# Designing a minibinder for a Caenorhabditis DUF38 domain-containing protein

Target sequence: MQILPYLDPNCLKKIELNDQRAEYRRLGGRVKYPESMLKPFVLDEICQLEQWKKATELKIRSQPISTSIQKMNLTEFSKVWIDVETISSEDVLYLKNHLLLSTTFRRFIIDFKNTTIDYETLNGLIGPPHRIFSDNDRIWFFQMEVNHQFLEVSLNRRCLDFDLSSYIRQYR

Starting binder: RRLFRRFFLLPDDDEGLLVFAVGANEELFRRAFPPPPSLRLSPERPSSSYRLLFVLRATFEAPDGSDFDNTFIFYRRR

Modelled complex:
Amino acid sequence: MQILPYLDPNCLKKIELNDQRAEYRRLGGRVKYPESMLKPFVLDEICQLEQWKKATELKIRSQPISTSIQKMNLTEFSKVWIDVETISSEDVLYLKNHLLLSTTFRRFIIDFKNTTIDYETLNGLIGPPHRIFSDNDRIWFFQMEVNHQFLEVSLNRRCLDFDLSSYIRQYR
Amino acid sequence: RRLFRRFFLLPDDDEGLLVFAVGANEELFRRAFPPPPSLRLSPERPSSSYRLLFVLRATFEAPDGSDFDNTFIFYRRR
């Protein structure tokens, strides 16, 4: 990430950190001794950069992020696809409240390694789900403030997914 | 067909970073990543003494409104 401060923030659109094996092979390179256990990714300083704040799309799937969702400055992105160490009920509320007001939001996908979500607590914060598909698979719809669309929130055992929908989707 | 490729050394790390940069062409690469004076071209290639850290792909808007990528592969020296 030490290159990020030198990128032109005025034309930068997407920041993507990729799995080194897939990208390495795509670029035709050879690396010996790539084996290392990946540590959680810390974004505390990087998320303060102008390049981060001005980019519109973020994809970080190479390793789980340990920085708190609420400190990552994510809400100005139109699209996010990240993997985090832990997700909490307060993180879900934080994202819901900010994305309901967003004029540029398109899709947030947050995979997580661990969760502290208590569904009773979450229901108290954002209301009961519109559908429960299983013990761990729930969906909510909220009317957005800035357009005539709905914020669709899907939560399962491994993924929190915020999507934009023109209607309340019927699952059959 | 012909990608723009360069190796750089980043000076502000105790262990040094080798960066392999790949872009569509030199003009677009330099527009989106004007190299700072402290960043030096390196003849050094990755070897067994380097560890692959991650790959940054940055997408930019060109003047004609199209998208282009600069890709940066990061290696750490031991």

All structures and binding outcomes here are computed predictions, with no experiments behind them.

## The sheet and the contact with target Leu7, Cys11 and Leu12

Q: Is serine in place of binder Arg51, with valine in place of Thr71, beneficial, detrimental or neutral? Arg51 grazes target Ser36, and Thr71 grazes target Glu23 and Leu27.

A: Neutral, by prediction, so the starting binder remains the working design. Ser51 makes no lasting contact, while Val71 rests against target Leu27, a nonpolar match that brings no net gain here.

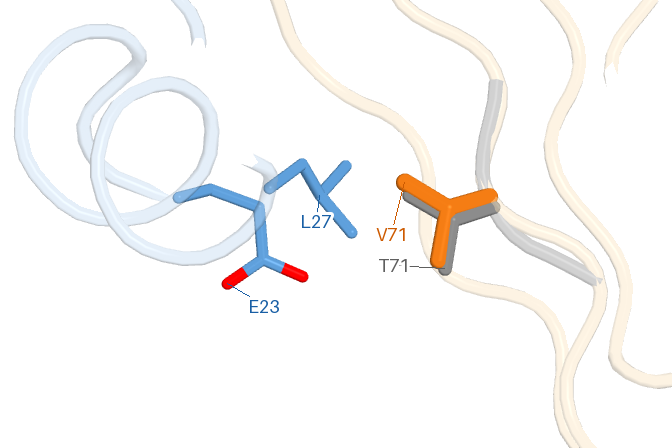
Valine (orange) in place of binder Thr71 (gray), with target Glu23 and Leu27 (blue). Each close-up shows one of several predicted models, with close polar atoms joined by dashes; the discussion ignores those that don't recur across predictions.

Q: What are tryptophan in place of binder Val22 and tyrosine in place of Phe60 likely to do to binding? Val22 brushes target Leu27, and Phe60 nestles against target Leu7, Cys11 and Leu12.

A: Likely diminish it, the prediction says. Tyr60 keeps the same partners and Trp22 only skims target Arg26, so the contacts don't explain the loss.

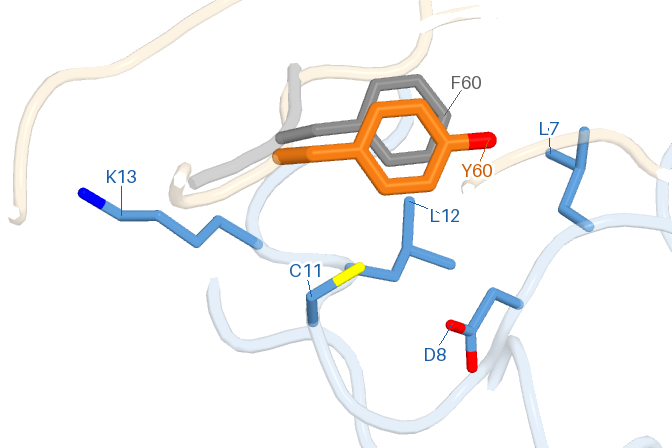
Tyrosine in place of binder Phe60, with target Leu7, Cys11 and Leu12.

Q: Would proline in place of binder Leu9, a first-strand residue with no lasting target contact, make a stronger or weaker binder?

A: Weaker, as modelled. Pro9 also stays off the target, although binder Leu52 gains contact with target Glu23 and binder Leu53 a backbone hydrogen bond with target Gln20. Proline lacks an amide hydrogen and may unsettle its own strand.

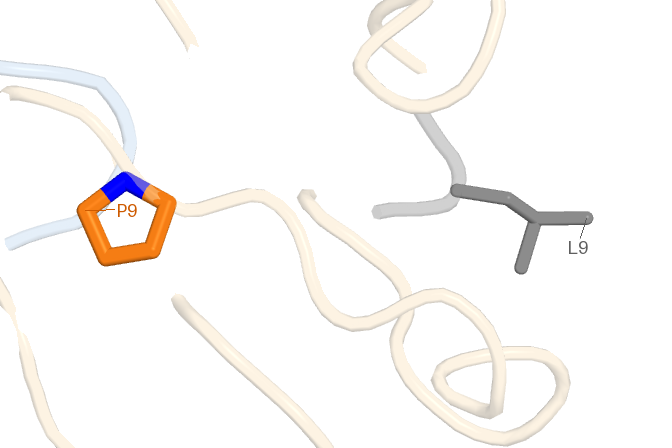
Proline in place of binder Leu9, with the old binder laid onto the new pose.

Q: Does isoleucine in place of binder Phe60 raise binding? The ring projects from the third strand onto target Leu7, Cys11 and Leu12.

A: It doesn't; predicted binding falls sharply, and no reliable pose emerges. Isoleucine is hydrophobic too, but it is shorter and branches beside the backbone, so it probably fits this patch poorly.

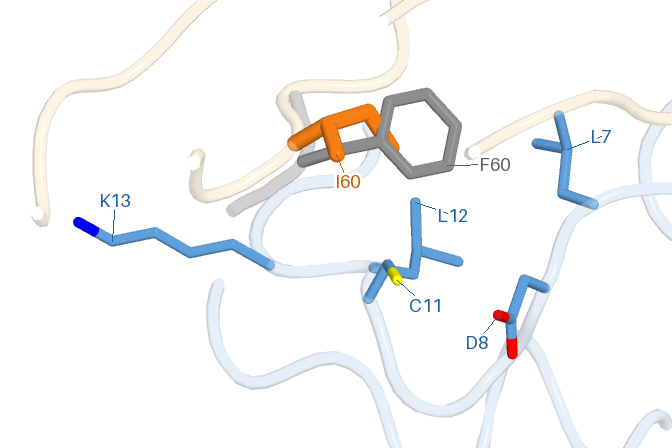
Isoleucine in place of binder Phe60, with target Leu7, Cys11 and Leu12.

## The paired strand and the binder's periphery

Q: Which label suits methionine in place of binder Arg1 plus valine in place of Asn70: beneficial, detrimental or neutral? Neither old residue holds on to the target.

A: Beneficial in the prediction, and both swaps enter the working design. Neither new residue engages the target. Elsewhere, binder Ser38 gains a hydrogen bond to target Tyr6, and binder Leu10 eases off target Ile3. Valine favors sheets and might steady the fourth strand, but this trial cannot separate the swaps.

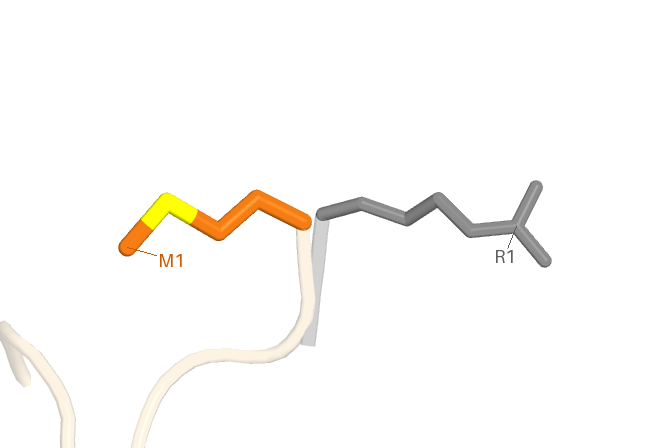
Methionine in place of binder Arg1, with the old binder laid onto the new pose.

Q: What is isoleucine in place of binder Leu56 likely to do? This third-strand leucine lightly touches target Met1, Ile3, Ile15, Glu16 and Leu17.

A: Likely diminish binding, as computed. Ile56 presses against target Met1 and Leu17, but amid other rearrangements binder Val55 loses its backbone hydrogen bond with target Asn18, and binder Phe54 leaves target Leu17. Moving the side chain's branch point may disturb the pairing of binder and target strands.

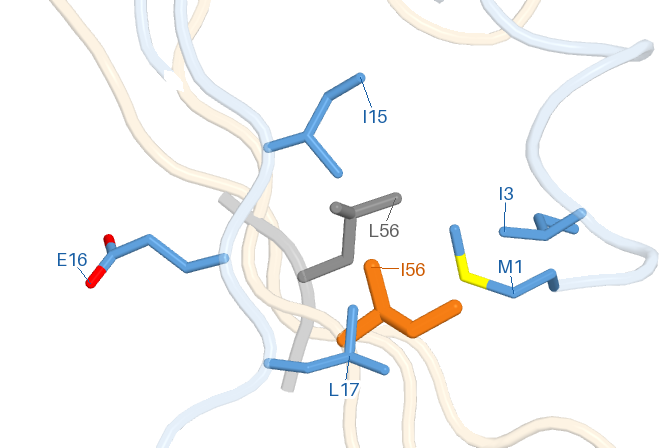
Isoleucine in place of binder Leu56, with target Met1, Ile3, Ile15 and Leu17.

Q: Is the binder stronger or weaker with proline in place of Ala32, phenylalanine in place of Leu53 and glutamate in place of Asp67? Helical Ala32 shares a backbone hydrogen bond with target Asp8, Leu53 skims target Gln20 and Met37, and Asp67 forms a salt bridge with target Lys13.

A: Much weaker, by prediction. Glu67 keeps the bridge and Phe53 meets target Ser36, but the pose shifts, the Asp8 bond disappears, and the binder loop after the helix loses contacts with target Tyr6 and Leu7. Proline's constrained backbone is a plausible but unproven cause.

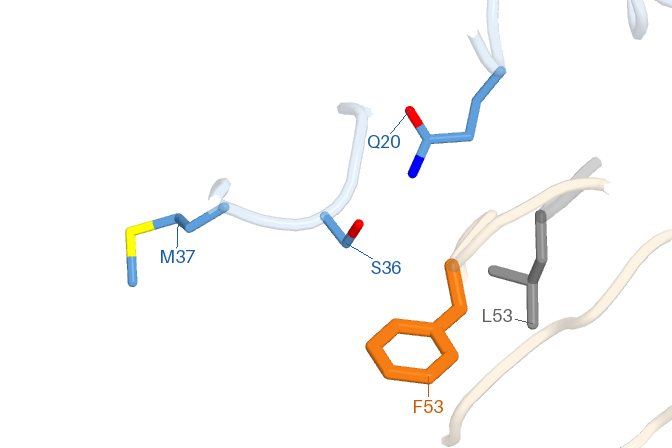
Phenylalanine in place of binder Leu53, with target Gln20, Ser36 and Met37.

Q: Does binding rise with arginine in place of binder Phe33, isoleucine in place of Leu52 and glutamate in place of Leu53? Phe33 covers target Ile3, Tyr6 and Leu7 from a loop, while both leucines brush target Gln20.

A: It doesn't; modelled binding drops. Ile52 leans on target Gln20, and Glu53 bonds to that residue's backbone and touches target Arg21. Arg33 retains only target Leu7, and the lost hydrophobic cover may outweigh those gains.

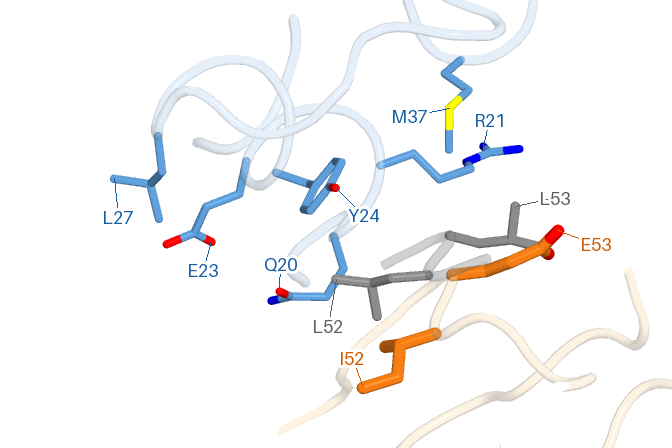
Glutamate in place of binder Leu53 and isoleucine in place of Leu52, with target Gln20, Arg21 and Glu23.

Q: Is threonine in place of binder Val55 beneficial, detrimental or neutral? The valine's backbone pairs with that of target Asn18.

A: Neutral, as predicted binding goes. Thr55 keeps that bond and adds packing and a hydrogen bond with target Gln20. Binder Leu10 regains target Ile3, while binder Phe54 loses target Leu17, so the changes may cancel.

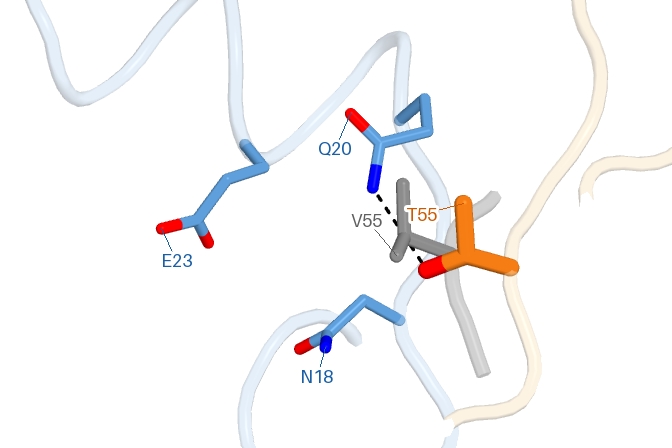
Threonine in place of binder Val55, with target Asn18, Gln20 and Glu23.

Q: What are arginine in place of binder Met1 and histidine in place of Val70 likely to do? Neither current residue has a steady partner on the target.

A: Likely diminish binding greatly, according to the prediction. The new residues also lack target partners, which suggests an effect through the binder's own fold, though either swap could be responsible.

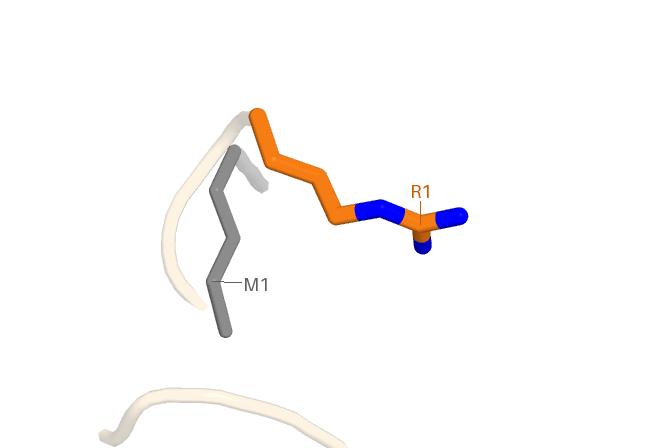
Arginine in place of binder Met1, with the old binder laid onto the new pose.

Q: Would lysine in place of binder Leu56 give a stronger or weaker binder? The leucine sits loosely among target Met1, Ile3, Ile15, Glu16 and Leu17.

A: Far weaker, as modelled, with no dependable pose. These surroundings are mostly nonpolar and probably offer little compensation for stripping water from a charged side chain.

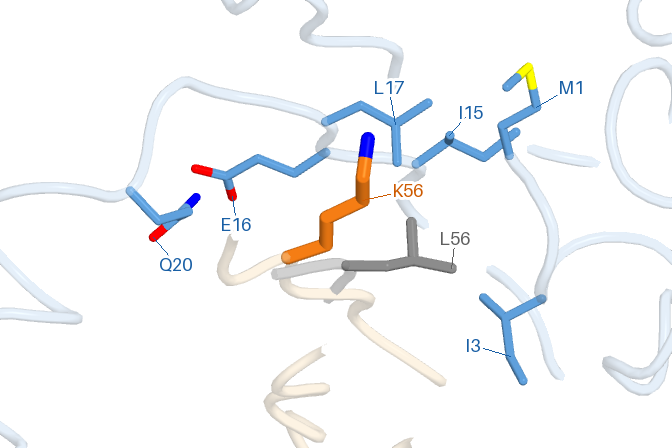
Lysine in place of binder Leu56, with target Met1, Ile3, Ile15 and Leu17.

## Around the target's amino-terminal stretch

Q: Do tyrosine in place of binder Phe60, tyrosine in place of Glu61 and glutamine in place of Phe74 raise binding? Phe60 meets target Leu7, Cys11 and Leu12; Glu61 bonds to target Cys11's backbone and touches Lys13; Phe74 covers target Ile3.

A: They don't; predicted binding is flat. Tyr60 trades target Leu7 for Asp8, hydrogen bonding to its backbone. Tyr61 preserves the Cys11 bond, and Gln74 exchanges target Ile3 for a hydrogen bond to Gln2. New polar contacts may offset lost packing.

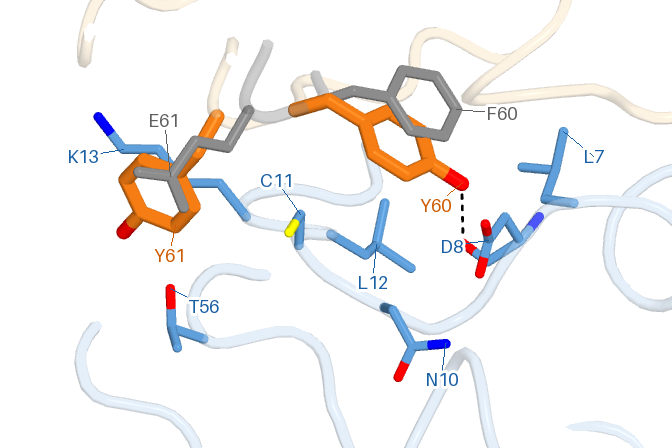
Tyrosines in place of binder Phe60 and Glu61, with target Leu7, Asp8, Cys11, Leu12 and Lys13.

Q: How would you label phenylalanine in place of binder Leu17 with threonine in place of Val55: beneficial, detrimental or neutral? The leucine grazes target Gln2, and the valine pairs with target Asn18.

A: Neutral in the prediction. The larger ring still only grazes Gln2. Thr55 keeps the backbone bond and touches target Gln20, probably tolerated because it is shaped like valine.

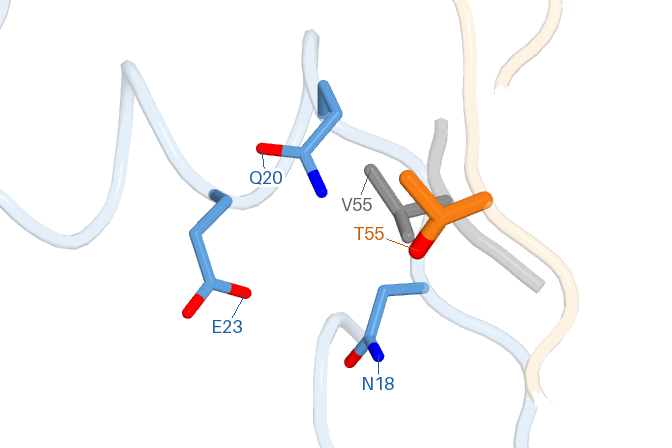
Threonine in place of binder Val55, with target Asn18, Gln20 and Glu23.

Q: What is isoleucine in place of binder Leu10 likely to do? This first-strand leucine only just reaches target Gln2 and Ile3.

A: Likely enhance binding, as computed, and the swap joins the working design. Ile10 settles against both residues, while binder Arg51 gains target Met37 and binder Phe54 gains target Met1. Isoleucine's branching suits a strand and may put its bulk closer to the target here.

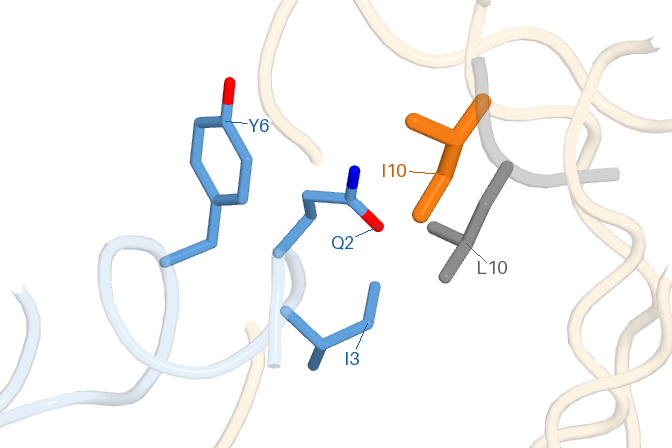
Isoleucine in place of binder Leu10, with target Gln2, Ile3 and Tyr6.

Q: Would you expect a stronger or weaker binder from alanine in place of Phe60, whose ring lies on target Leu7, Cys11 and Leu12?

A: Much weaker, by prediction, and no convincing pose forms. A lone methyl group presumably cannot span the patch that the ring covers.

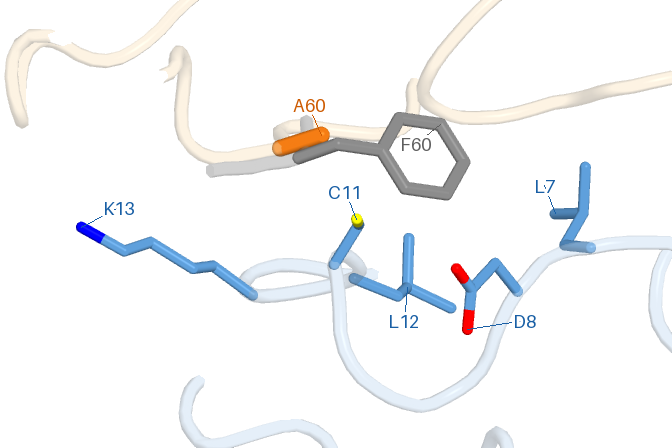
Alanine in place of binder Phe60, with target Leu7, Cys11 and Leu12.

## The binder's helix, loop and flanking strands

Q: Does phenylalanine in place of binder Arg6 raise binding? This first-strand arginine has no persistent target contact.

A: It doesn't; it lowers predicted binding. Phe6 finds no target partner either, so the contacts offer no explanation.

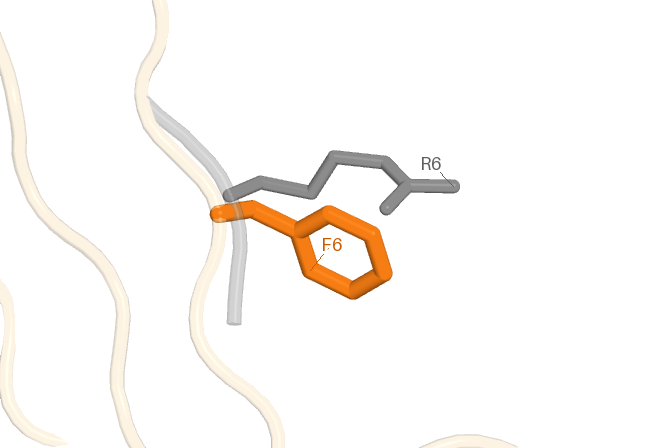
Phenylalanine in place of binder Arg6.

Q: Are leucine in place of binder Arg31, glutamate in place of Ser38 and methionine in place of Phe60 together beneficial, detrimental or neutral? Arg31 skims target Asp8 and Cys11, Ser38 hydrogen bonds to target Tyr6, and Phe60 covers target Leu7, Cys11 and Leu12.

A: Neutral, as modelled, so the working design stands. Leu31 brushes Asp8, Glu38 keeps the Tyr6 bond, and Met60 holds Cys11 and Leu12. Long, flexible methionine seems able to stand in for much of the ring, at least alongside these swaps.

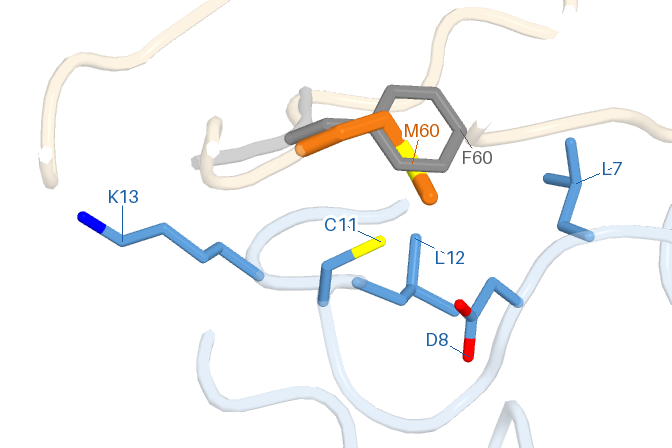
Methionine in place of binder Phe60, with target Leu7, Cys11 and Leu12.

Q: What are glutamate in place of binder Arg5, phenylalanine in place of Leu18 and arginine in place of Ile73 likely to do? All sit on strands, currently without steady target contacts.

A: Likely enhance binding, the prediction says, and all three are kept. Arg73 forms a salt bridge with target Glu23, while Glu5 and Phe18 stay off the target. Binder Arg51 and Leu52 lose packing against target Met37 and Gln20, respectively. The new charge pair is a plausible reason for the gain, but no trial isolates it.

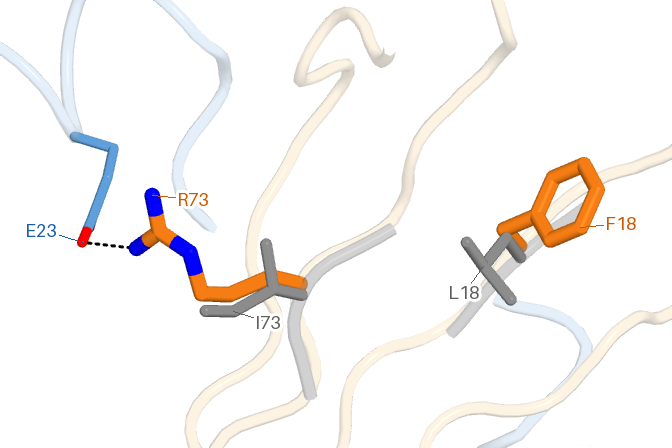
Arginine in place of binder Ile73 and phenylalanine in place of Leu18, with target Glu23.

## The whole interface

The best design carries Met1, Glu5, Ile10, Phe18, Val70 and Arg73. It is predicted to bind far better than the starting binder, with a confidently modelled interface.

Final binder: MRLFERFFLIPDDDEGLFVFAVGANEELFRRAFPPPPSLRLSPERPSSSYRLLFVLRATFEAPDGSDFDVTFRFYRRR

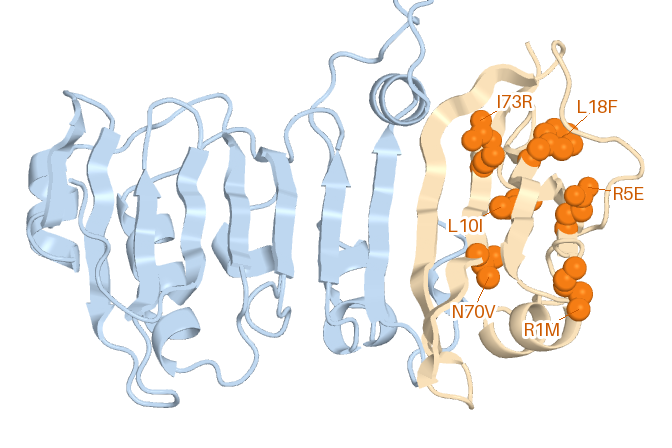
The final complex, with the target pale blue, the binder pale orange and side chains that differ from the start as orange spheres.

The predictions favor a binder strand that pairs with the target's backbone. Binder Leu53, Val55, Arg57, Thr59 and Glu61 supply these hydrogen bonds along the target from Gln20 back to Cys11, and binder Ala32 adds a link to target Asp8.

Beside that strand, they favor nonpolar side chains of particular shapes. Binder position 60 suits a large residue unbranched near the backbone: phenylalanine, or methionine in the combination tried, with mixed results for tyrosine. Position 56 prefers leucine and position 10 isoleucine, so even these isomers are not interchangeable. Binder Phe33, Phe72 and Phe74 provide aromatic cover around target Ile3 and Leu7.

Complementary charges complete the modelled interface, with binder Asp67 facing target Lys13, and binder Arg57 and Arg73 facing target Glu23. Away from the target, binder Met1 and Val70 are favored as a pair.

The predictions argue against alanine or isoleucine at binder position 60, lysine or isoleucine at 56, proline at 9 and phenylalanine at 6. Proline at 32 and arginine at 33 also look risky, though each appears only alongside other swaps.